Reviewing a minibinder against a retrotransposon Copia-like N-terminal domain-containing protein

Target sequence: MANTSVPKYQYPANLNVANFVSLKLSSTNYLLWETQVLSLIESQDLLGFVTGDTIPPYTKITDANNTNIIPNPDLAAWTRTDRLVKAWITATISEEALGVVVGLKTSHDVWSALQNAFSQGSQAREFELLLKLQEKKKDSTPLSTISRTSRLYVMG

Starting binder sequence: NEEEEEGEDKEQIKFIQKQIDKLDSDERKELKKYIKSKASDPEIRKLMKAFIDGDEEMLENMPRRGRRKLRKVLNIFLDFLAELQEEKKEEEKQ

Computed backbone of the complex, before any changes:
């Protein structure tokens, strides 16, 4: 139980996303964009907001006597940090991608929607590049080493 | 950590069930209307039914990914109880 007014969650408000993420998410660069964005979020020890492992606290709790139902101050702190992480993600996406995340409230939901919408295109581009490398090596057998299982665990 | 989260969930389940047991028949009708208005998701409805029916084993043995949805369900009950608490305080002022 938190018994202070100090926020329970980190809130690195002064961080400049542009210093860490140089790409805007598009249909062709999901894996590169993901690498930069996750590096930022992990560096701040906030990855659980994106994966969903940092579960939102209850909206209400009981007071010390277990008699009255009162607002949970940890919810406000969680929400402020989640909004910051969501803002970082949305600052790095193109206008096309903004439509995908309209109305989504949490950074976890935003991340899941972007992953579902864009991860397939980047994988196809990687395979296309490997095929072009095989063509330069004169009639190489097409590479079949890229599989969907290699990306299964980006989101828990 | 995960063990602290499971303990917190168990305490909230017990508290909410105790408060629901105190409700009169009109308040129970209001509760049922309230949760129907909030429960479009079939998994949420299943959890609400398990909670109302007192299926403590199902609720306490839920895997971690299901605990996020469990908290959504318990929040609905907590929000209702908080609203009822405020209504009773307003009646006492009159």
């Amino acid at each position: 139980m938190a018994n202070t007014s100090v926020p329970k969650y980190q809130y690195p408000a002064n961080l400049n996303v542009a210093n860490f993420v140089s790409l805007k998410l598009s249909s062709t660069n999901y894996l590169l964009w993901e690498t930069q964005v996750l590096s930022l979020i992990e560096s701040q020890d906030l990855l659980g907001f994106v994966t969903g492992d940092t579960i939102p606290p209850y909206t209400k709790i009981t007071d010390a006597n277990n008699t009255n139902i009162i607002p949970n101050p940890d919810l406000a702190a969680w929400t402020r940090t989640d909004r910051l992480v969501k803002a970082w993600i949305t600052a790095t996406i193109s206008e096309e991608a903004l439509g995908v995340v309209v109305g989504l409230k949490t950074s976890h939901d935003v991340w899941s929607a972007l992953q579902n919408a864009f991860s397939q295109g980047s994988q196809a581009r990687e395979f296309e590049l490997l095929l072009k490398l095989q063509e330069k090596k004169k009639d190489s057998t097409p590479l079949s080493t890229i599989s969907r299982t290699s990306r299964l665990y980006v989101m828990g | 950590n995960e063990e602290e989260e499971e303990g917190e969930d168990k305490e909230q389940i017990k508290f909410i069930q105790k408060q629901i047991d105190k409700l009169d028949s009109d308040e129970r009708k209001e509760l049922k209307k309230y949760i129907k208005s909030k429960a479009s998701d079939p998994e949420i409805r299943k959890l609400m039914k398990a909670f109302i029916d007192g299926d403590e084993e199902m609720l306490e043995n839920m895997p971690r990914r299901g605990r996020r949805k469990l908290r959504k369900v318990l929040n609905i009950f907590l929000d209702f109880l908080a609203e009822l608490q405020e209504e009773k305080k307003e009646e006492e002022k009159q």

The site on the target, a retrotransposon Copia-like N-terminal domain-containing protein, consisted mainly of a loop from Gly52 to Thr59 and the strand residues Lys60, Thr62 and Ile69. It offered hydrophobic side chains, including Ile55, Tyr58 and Ile69, as well as backbone groups free to form hydrogen bonds. The 94-residue binder met it with helices 1 and 5. All structures and binding effects described here were computed, and none was measured. Each round edited the best design so far, called the parent sequence.

Round 1 tried Glu11His in helix 1. Put simply, the binder was predicted to stick to the target about as before. Glu11 had no stable contact with the target, whereas the histidine formed a hydrogen bond to target Thr62. Such a bond may gain little over the bonds to water that it replaces. The edit was not kept.

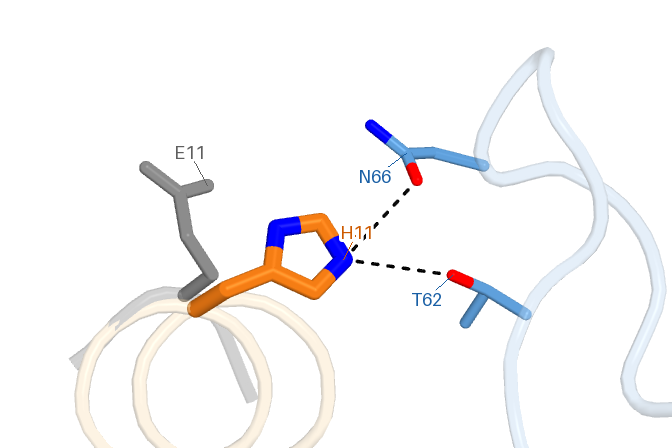
Glu11His near target Thr62 and Asn66, with the old side chain in gray, the new one in orange and target residues in blue. Only one of the repeated predictions is pictured each time, with dashes for its possible hydrogen bonds; the text goes by what most predictions agree on, which may be fewer bonds.

Round 2 made Glu5Asp + Gln12Met, both in helix 1. Once these were introduced, the design became a tighter binder in the prediction, and it took over as the parent sequence. Position 5 only grazed target Ile55 with either acid, and position 12 lay against target Tyr58 before and after. Methionine may suit an aromatic ring better than a polar amide does, but neither edit was tested alone, so the credit belongs to the pair.

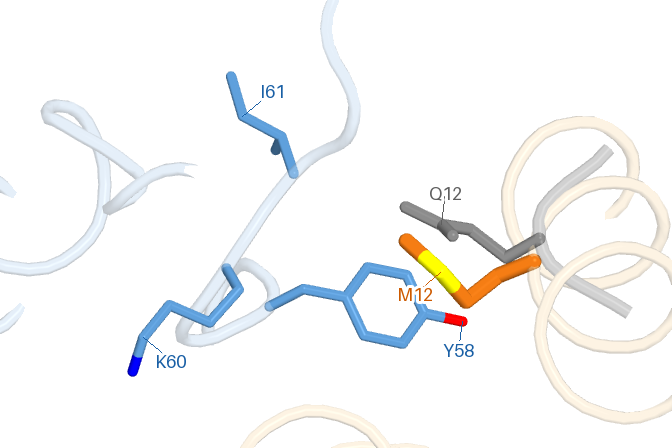
Gln12Met with target Tyr58, Lys60 and Ile61.

Round 3 combined Glu8Met + Leu78Gln. Carrying them, the binder was predicted to bind far worse than the parent sequence, and both were dropped. In helix 1, Glu8 had rested against target Tyr58, which the methionine hardly reached. In helix 5, Leu78 had also lain against that ring, while the glutamine instead leaned on target Lys60 and hydrogen-bonded to its backbone. Binder Leu81 gained contact with target Ile69, and binder Asn75 lost a hydrogen bond to target Thr59. Reduced packing around the tyrosine is a plausible cause, to which either edit could have contributed.

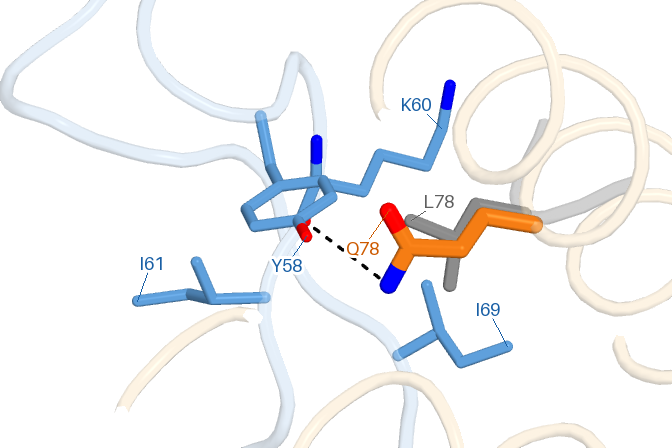
Leu78Gln with target Tyr58, Lys60, Ile61 and Ile69.

Round 4 tested Asp9Gly in helix 1. The edit was predicted to make the binder stick more tightly, and it joined the parent sequence. Asp9 had hydrogen-bonded to target Tyr58, which glycine only brushed. Meanwhile binder Asn75 gave up a hydrogen bond to target Thr59, though it still bonded to that residue's backbone, and gained one to the backbone of target Pro57. Removing the aspartate may have let the target loop settle better against helix 5, or spared the cost of partly burying a charge.

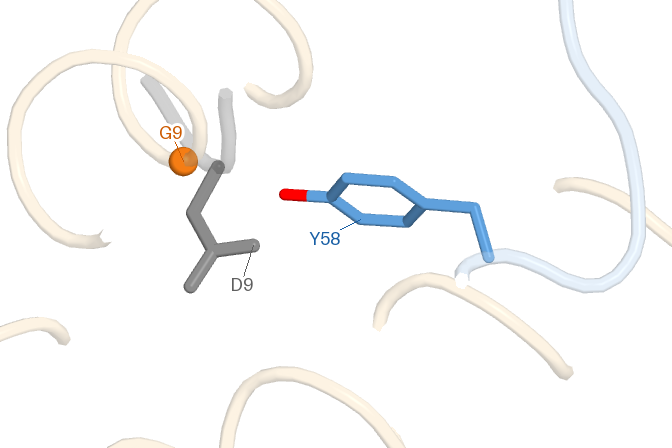
Asp9Gly beside target Tyr58.

Round 5 introduced Met12Val. With it in place, the modelled binder was neither clearly tighter nor weaker, so methionine stayed. Valine sat against target Tyr58 as methionine had, which suggests that a smaller hydrophobic side chain could do the same job there.

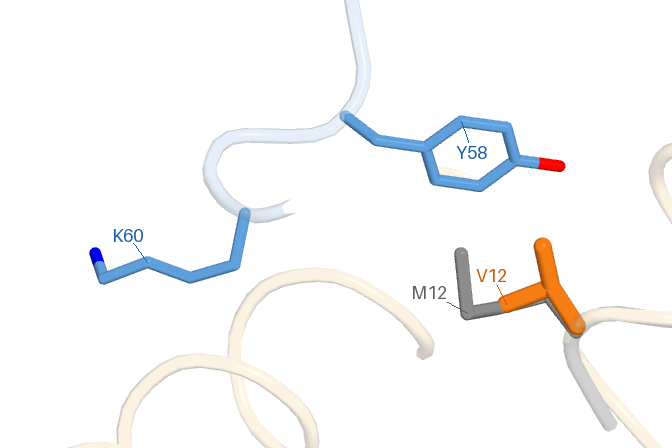
Met12Val with target Tyr58 and Lys60.

Round 6 tried Leu81Met in helix 5. Carrying this edit, the binder was expected to bind like the parent sequence, which was retained. Both side chains rested on target Ile69. They are similar in size and both nonpolar, and the contact seemed indifferent to their different shapes.

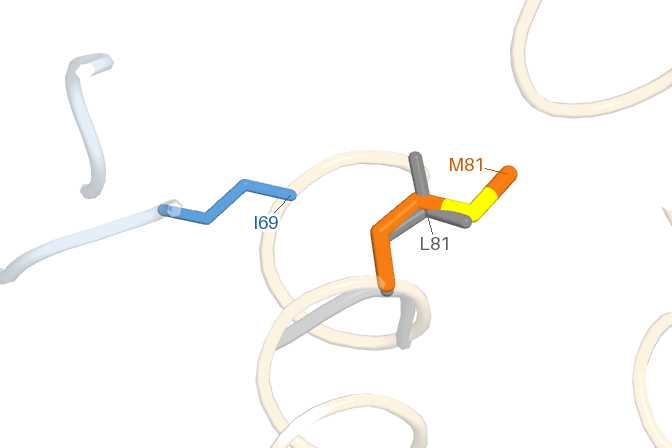
Leu81Met beside target Ile69.

Round 7 made Gly9Val. Put simply, predicted binding stayed about where it was, and glycine was kept. Valine, like glycine, made only glancing contact with target Tyr58. The earlier gain at this position therefore probably came from losing the aspartate more than from any special flexibility of glycine.

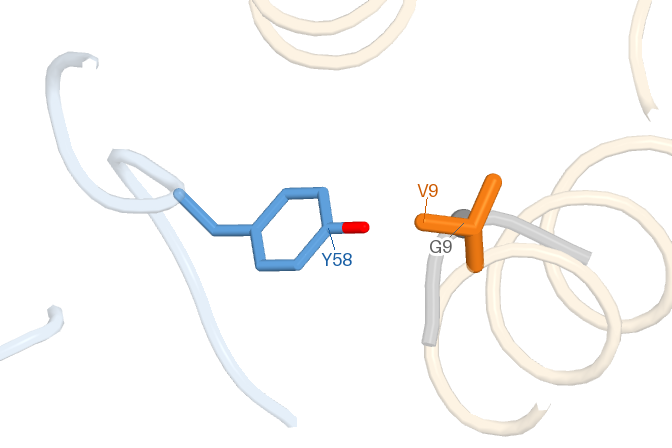
Gly9Val beside target Tyr58.

Round 8 tested Leu78Ala. Once it was introduced, the design became a far weaker binder by prediction, and the edit was rejected. Leu78 had lain against target Tyr58 and Lys60. The alanine variant could not be placed reliably on the target, so its contacts are unknown. A methyl group probably cannot fill the space that leucine occupied beside the ring and the lysine's hydrocarbon stem. This single edit also made the loss of leucine a likely contributor in round 3.

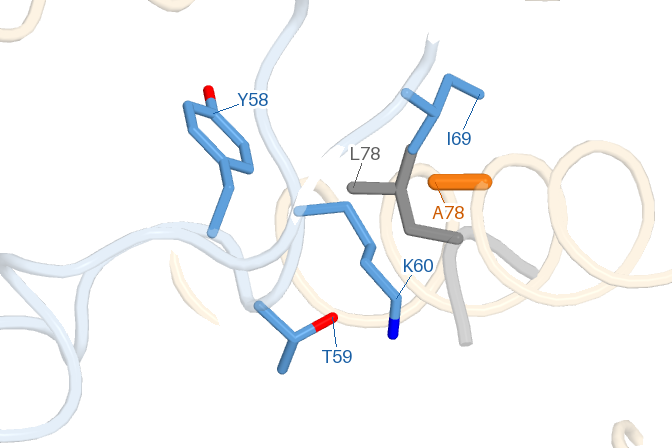
Leu78Ala with target Tyr58, Thr59, Lys60 and Ile69.

Round 9 paired Asn75His + Ala82Trp in helix 5. Carrying both, the binder was computed to bind far worse than the parent sequence, and neither was kept. Asn75 had nestled against target Tyr58 and Thr59 while hydrogen-bonding to the backbone of Pro57 and Thr59. Histidine retained only the tyrosine contact. Ala82 had touched target Lys60, and tryptophan reached Ile69 as well, while binder Arg68 lost contact with target His108. The missing backbone bonds, crowding by the large indole ring, or both could explain the decline.

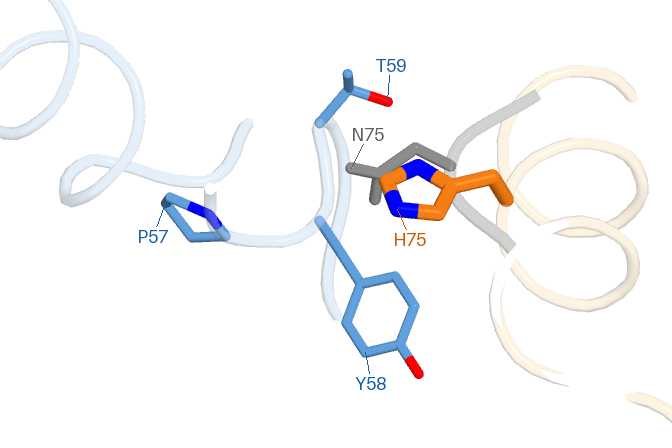
Asn75His with target Pro57, Tyr58 and Thr59.

Round 10 tried Leu81Val. The edit left the binder's predicted hold on the target about the same, and the parent sequence stood. Valine still reached target Ile69, although binder Gln85 lost its hydrogen bond to that residue's backbone. Neither that bond nor the full length of leucine appeared essential.

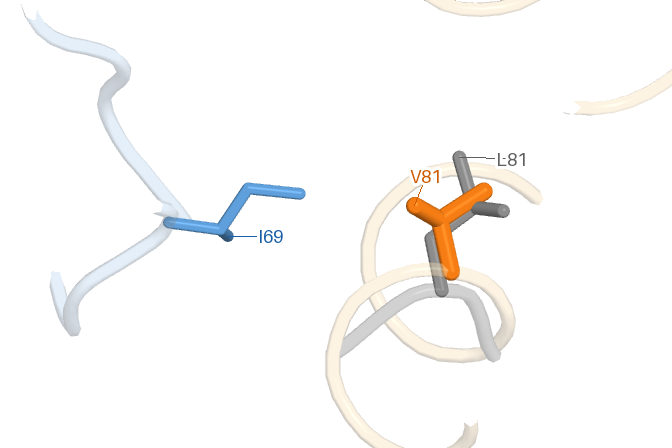
Leu81Val beside target Ile69.

Round 11 made Met12Phe + Arg71Val. With these introduced, the design became a weaker binder in the model and was set aside. Phenylalanine kept the contact with target Tyr58 and extended to Ile61 and Thr62. In helix 5, Arg71 had lain along target Ile55 and Tyr58 and hydrogen-bonded to the backbone of Pro56. Valine preserved the packing but not the bond. Binder Asn75 also lost its bond to target Pro57, and binder Gln85 no longer rested on target Ile69. The lost backbone bonds may have outweighed any benefit of the larger ring, though the edits were not separated.

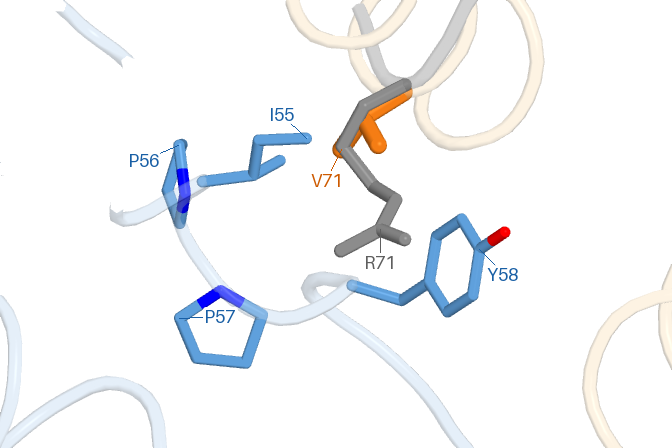
Arg71Val with target Ile55, Pro56, Pro57 and Tyr58.

Round 12 tested Arg71Gly. Carrying it, the binder was predicted to bind far worse than the parent sequence, so arginine stayed. Glycine gave up target Ile55 and the bond to Pro56, and scarcely met Tyr58. The bond from binder Asn75 to target Pro57 disappeared again, suggesting that arginine helped position the loop for Asn75, one helical turn away. Glycine may also have destabilized the helix.

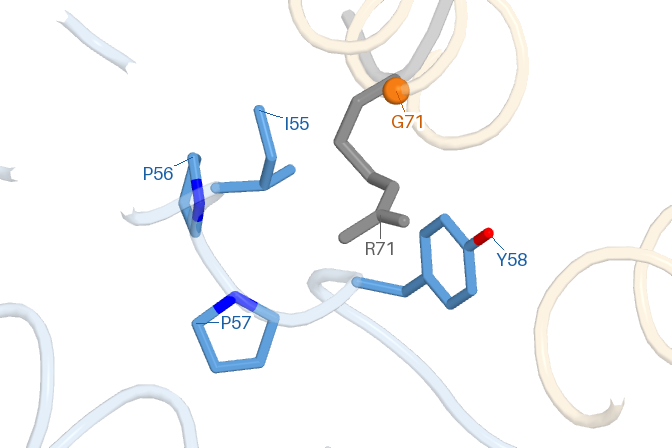
Arg71Gly with target Ile55, Pro56, Pro57 and Tyr58.

Round 13 combined Arg71Met + Lys89Leu. Put simply, the pair was predicted to make the binder stick far less tightly, and it was discarded. Methionine lay against target Ile55, Pro57 and Tyr58 without bonding to Pro56. Farther along helix 5, Lys89 had skimmed target Asn68, and leucine found no lasting partner. Binder Arg68 gained a backbone hydrogen bond to target Gly52, but binder Asn75 lost its bond to target Pro57 and binder Gln85 its packing against target Ile69. Although Lys89Leu cannot be excluded as a cause, all three replacements of Arg71 fit a need for its hydrogen-bonding tip.

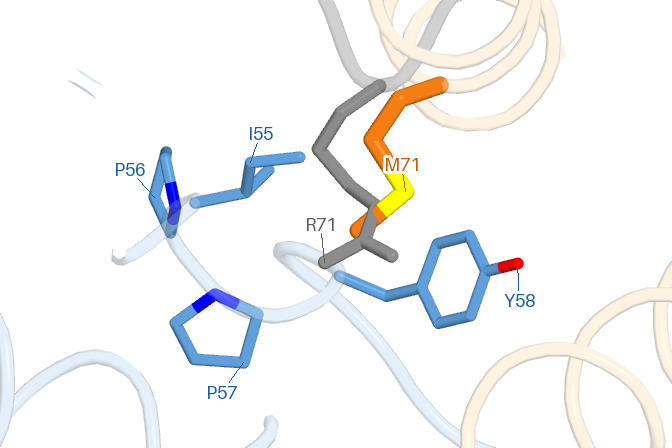
Arg71Met with target Ile55, Pro56, Pro57 and Tyr58.

Round 14 tried Arg67Lys in helix 5. Once it was made, computed binding was neither appreciably tighter nor weaker, and the edit was not adopted. Both residues only brushed target Ile55. The exchange preserved a positive charge at the margin of the site and probably disturbed little.

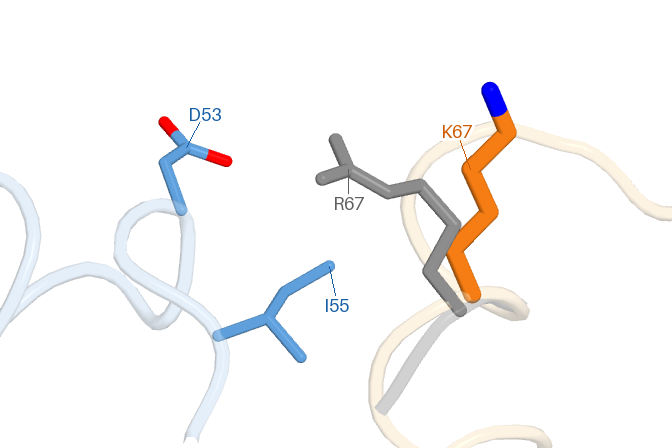
Arg67Lys with target Asp53 and Ile55.

Round 15 made Glu8Leu + Asn75Asp. Carrying these, the binder was expected to bind far worse than the parent sequence, and both were dropped. No dependable bound arrangement emerged from which to read new contacts. Glu8 by then only grazed target Tyr58, whereas Asn75 bonded to the backbone of target Pro57 and Thr59. Aspartate has nearly the shape of asparagine but is charged and cannot donate a hydrogen bond to a backbone carbonyl. That makes it the likelier cause, although it was not tested alone.

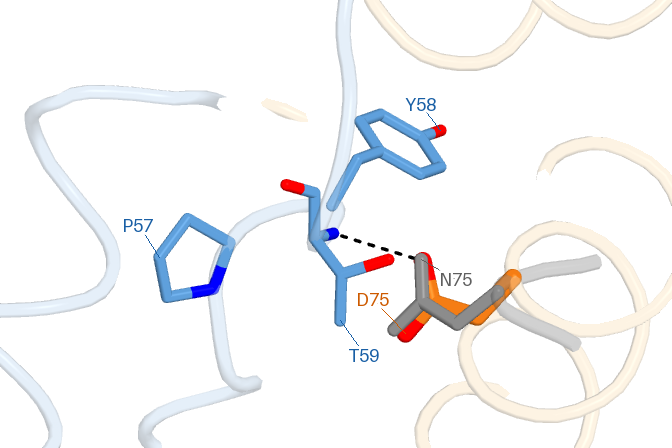
Asn75Asp with target Pro57, Tyr58 and Thr59.

Round 16 paired Glu8Lys + Lys89Ile. In short, the binder was predicted to stick much as before, and the parent sequence was unchanged. Lysine at position 8 made the same faint contact with target Tyr58 as glutamate, and isoleucine at 89 lost a marginal contact with target Asn68. Unless their effects cancelled, charge mattered little at either position.

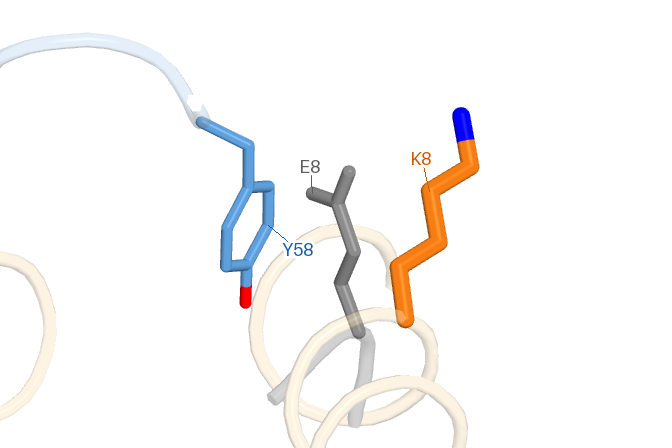
Glu8Lys beside target Tyr58.

Round 17 combined Glu8Lys + Leu81Val. With both introduced, the design was modelled as neither a tighter nor a weaker binder, and it was not carried forward. Lys8 stayed at the fringe of target Tyr58, and Val81 kept leucine's contact with target Ile69. Binder Gln85 gained a hydrogen bond to the backbone of target Thr67 without evident benefit. The result agreed with the tolerance seen in rounds 10 and 16.

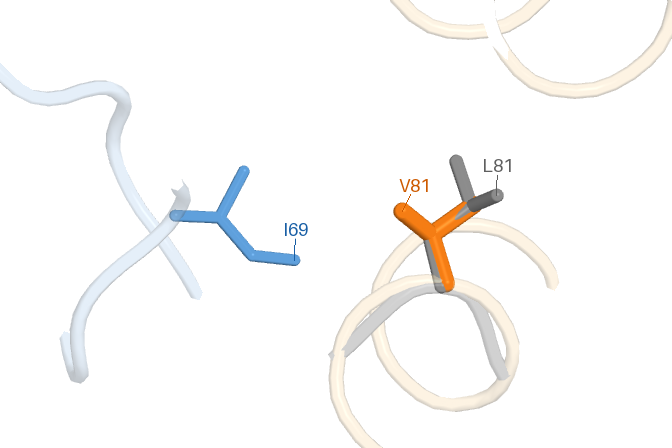
Leu81Val next to target Ile69.

Round 18 tried Asp5Phe + Ala82Ile. Carrying the pair, the binder was predicted to bind far worse than the parent sequence, and neither edit was kept. Asp5 had no consistent target contact, while Ala82 sat against target Lys60. The variant's placement was too uncertain for contacts to explain the result. A bulky branched residue may not fit where alanine did, which would agree with round 9, but position 82 was never edited alone.

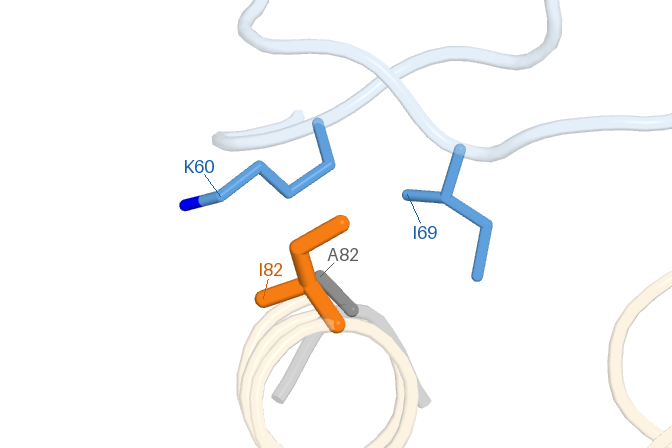
Ala82Ile with target Lys60 and Ile69.

The best design overall was the parent sequence established in round 4, carrying Glu5Asp + Asp9Gly + Gln12Met. It was predicted to bind better than the starting design, and its interface was modelled with confidence.

Final binder sequence: NEEEDEGEGKEMIKFIQKQIDKLDSDERKELKKYIKSKASDPEIRKLMKAFIDGDEEMLENMPRRGRRKLRKVLNIFLDFLAELQEEKKEEEKQ

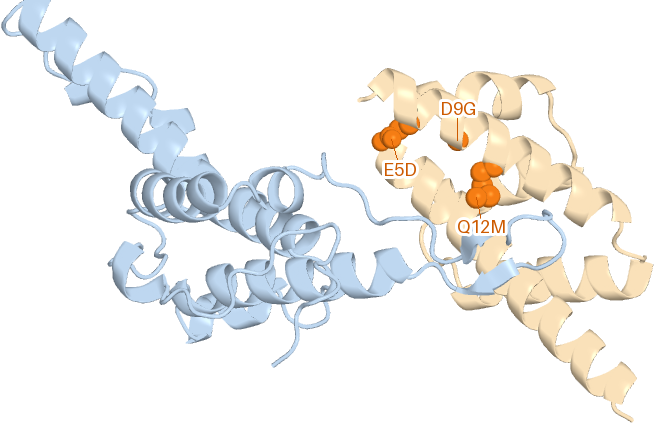
The whole final complex, with the target in pale blue, the binder in pale orange and the side chains that differ from the start as orange spheres.

The predictions favored a binder that surrounds target Tyr58 with nonpolar surface while hydrogen-bonding to the neighboring loop backbone. Binder helix 5 carried most of this interface, with arginine at 71 bonding to target Pro56, a neutral amide at 75 bonding to target Pro57 and Thr59, and a leucine-sized hydrophobic side chain at 78 against target Tyr58 and Lys60. Binder Phe15, Arg68, Leu74 and Gln85 added contacts, and binder Asp79 formed a salt bridge with target Lys60, but these were never edited.

Around that core, the predictions favored methionine or valine at binder position 12 and glycine or valine over aspartate at 9. They accepted leucine, methionine or valine at 81, and the substitutions Glu8Lys, Glu11His, Arg67Lys and Lys89Ile. They argued against trading the backbone hydrogen bonds at 71 and 75 for packing alone, against a small or polar residue at 78 and, less certainly, against bulk at 82.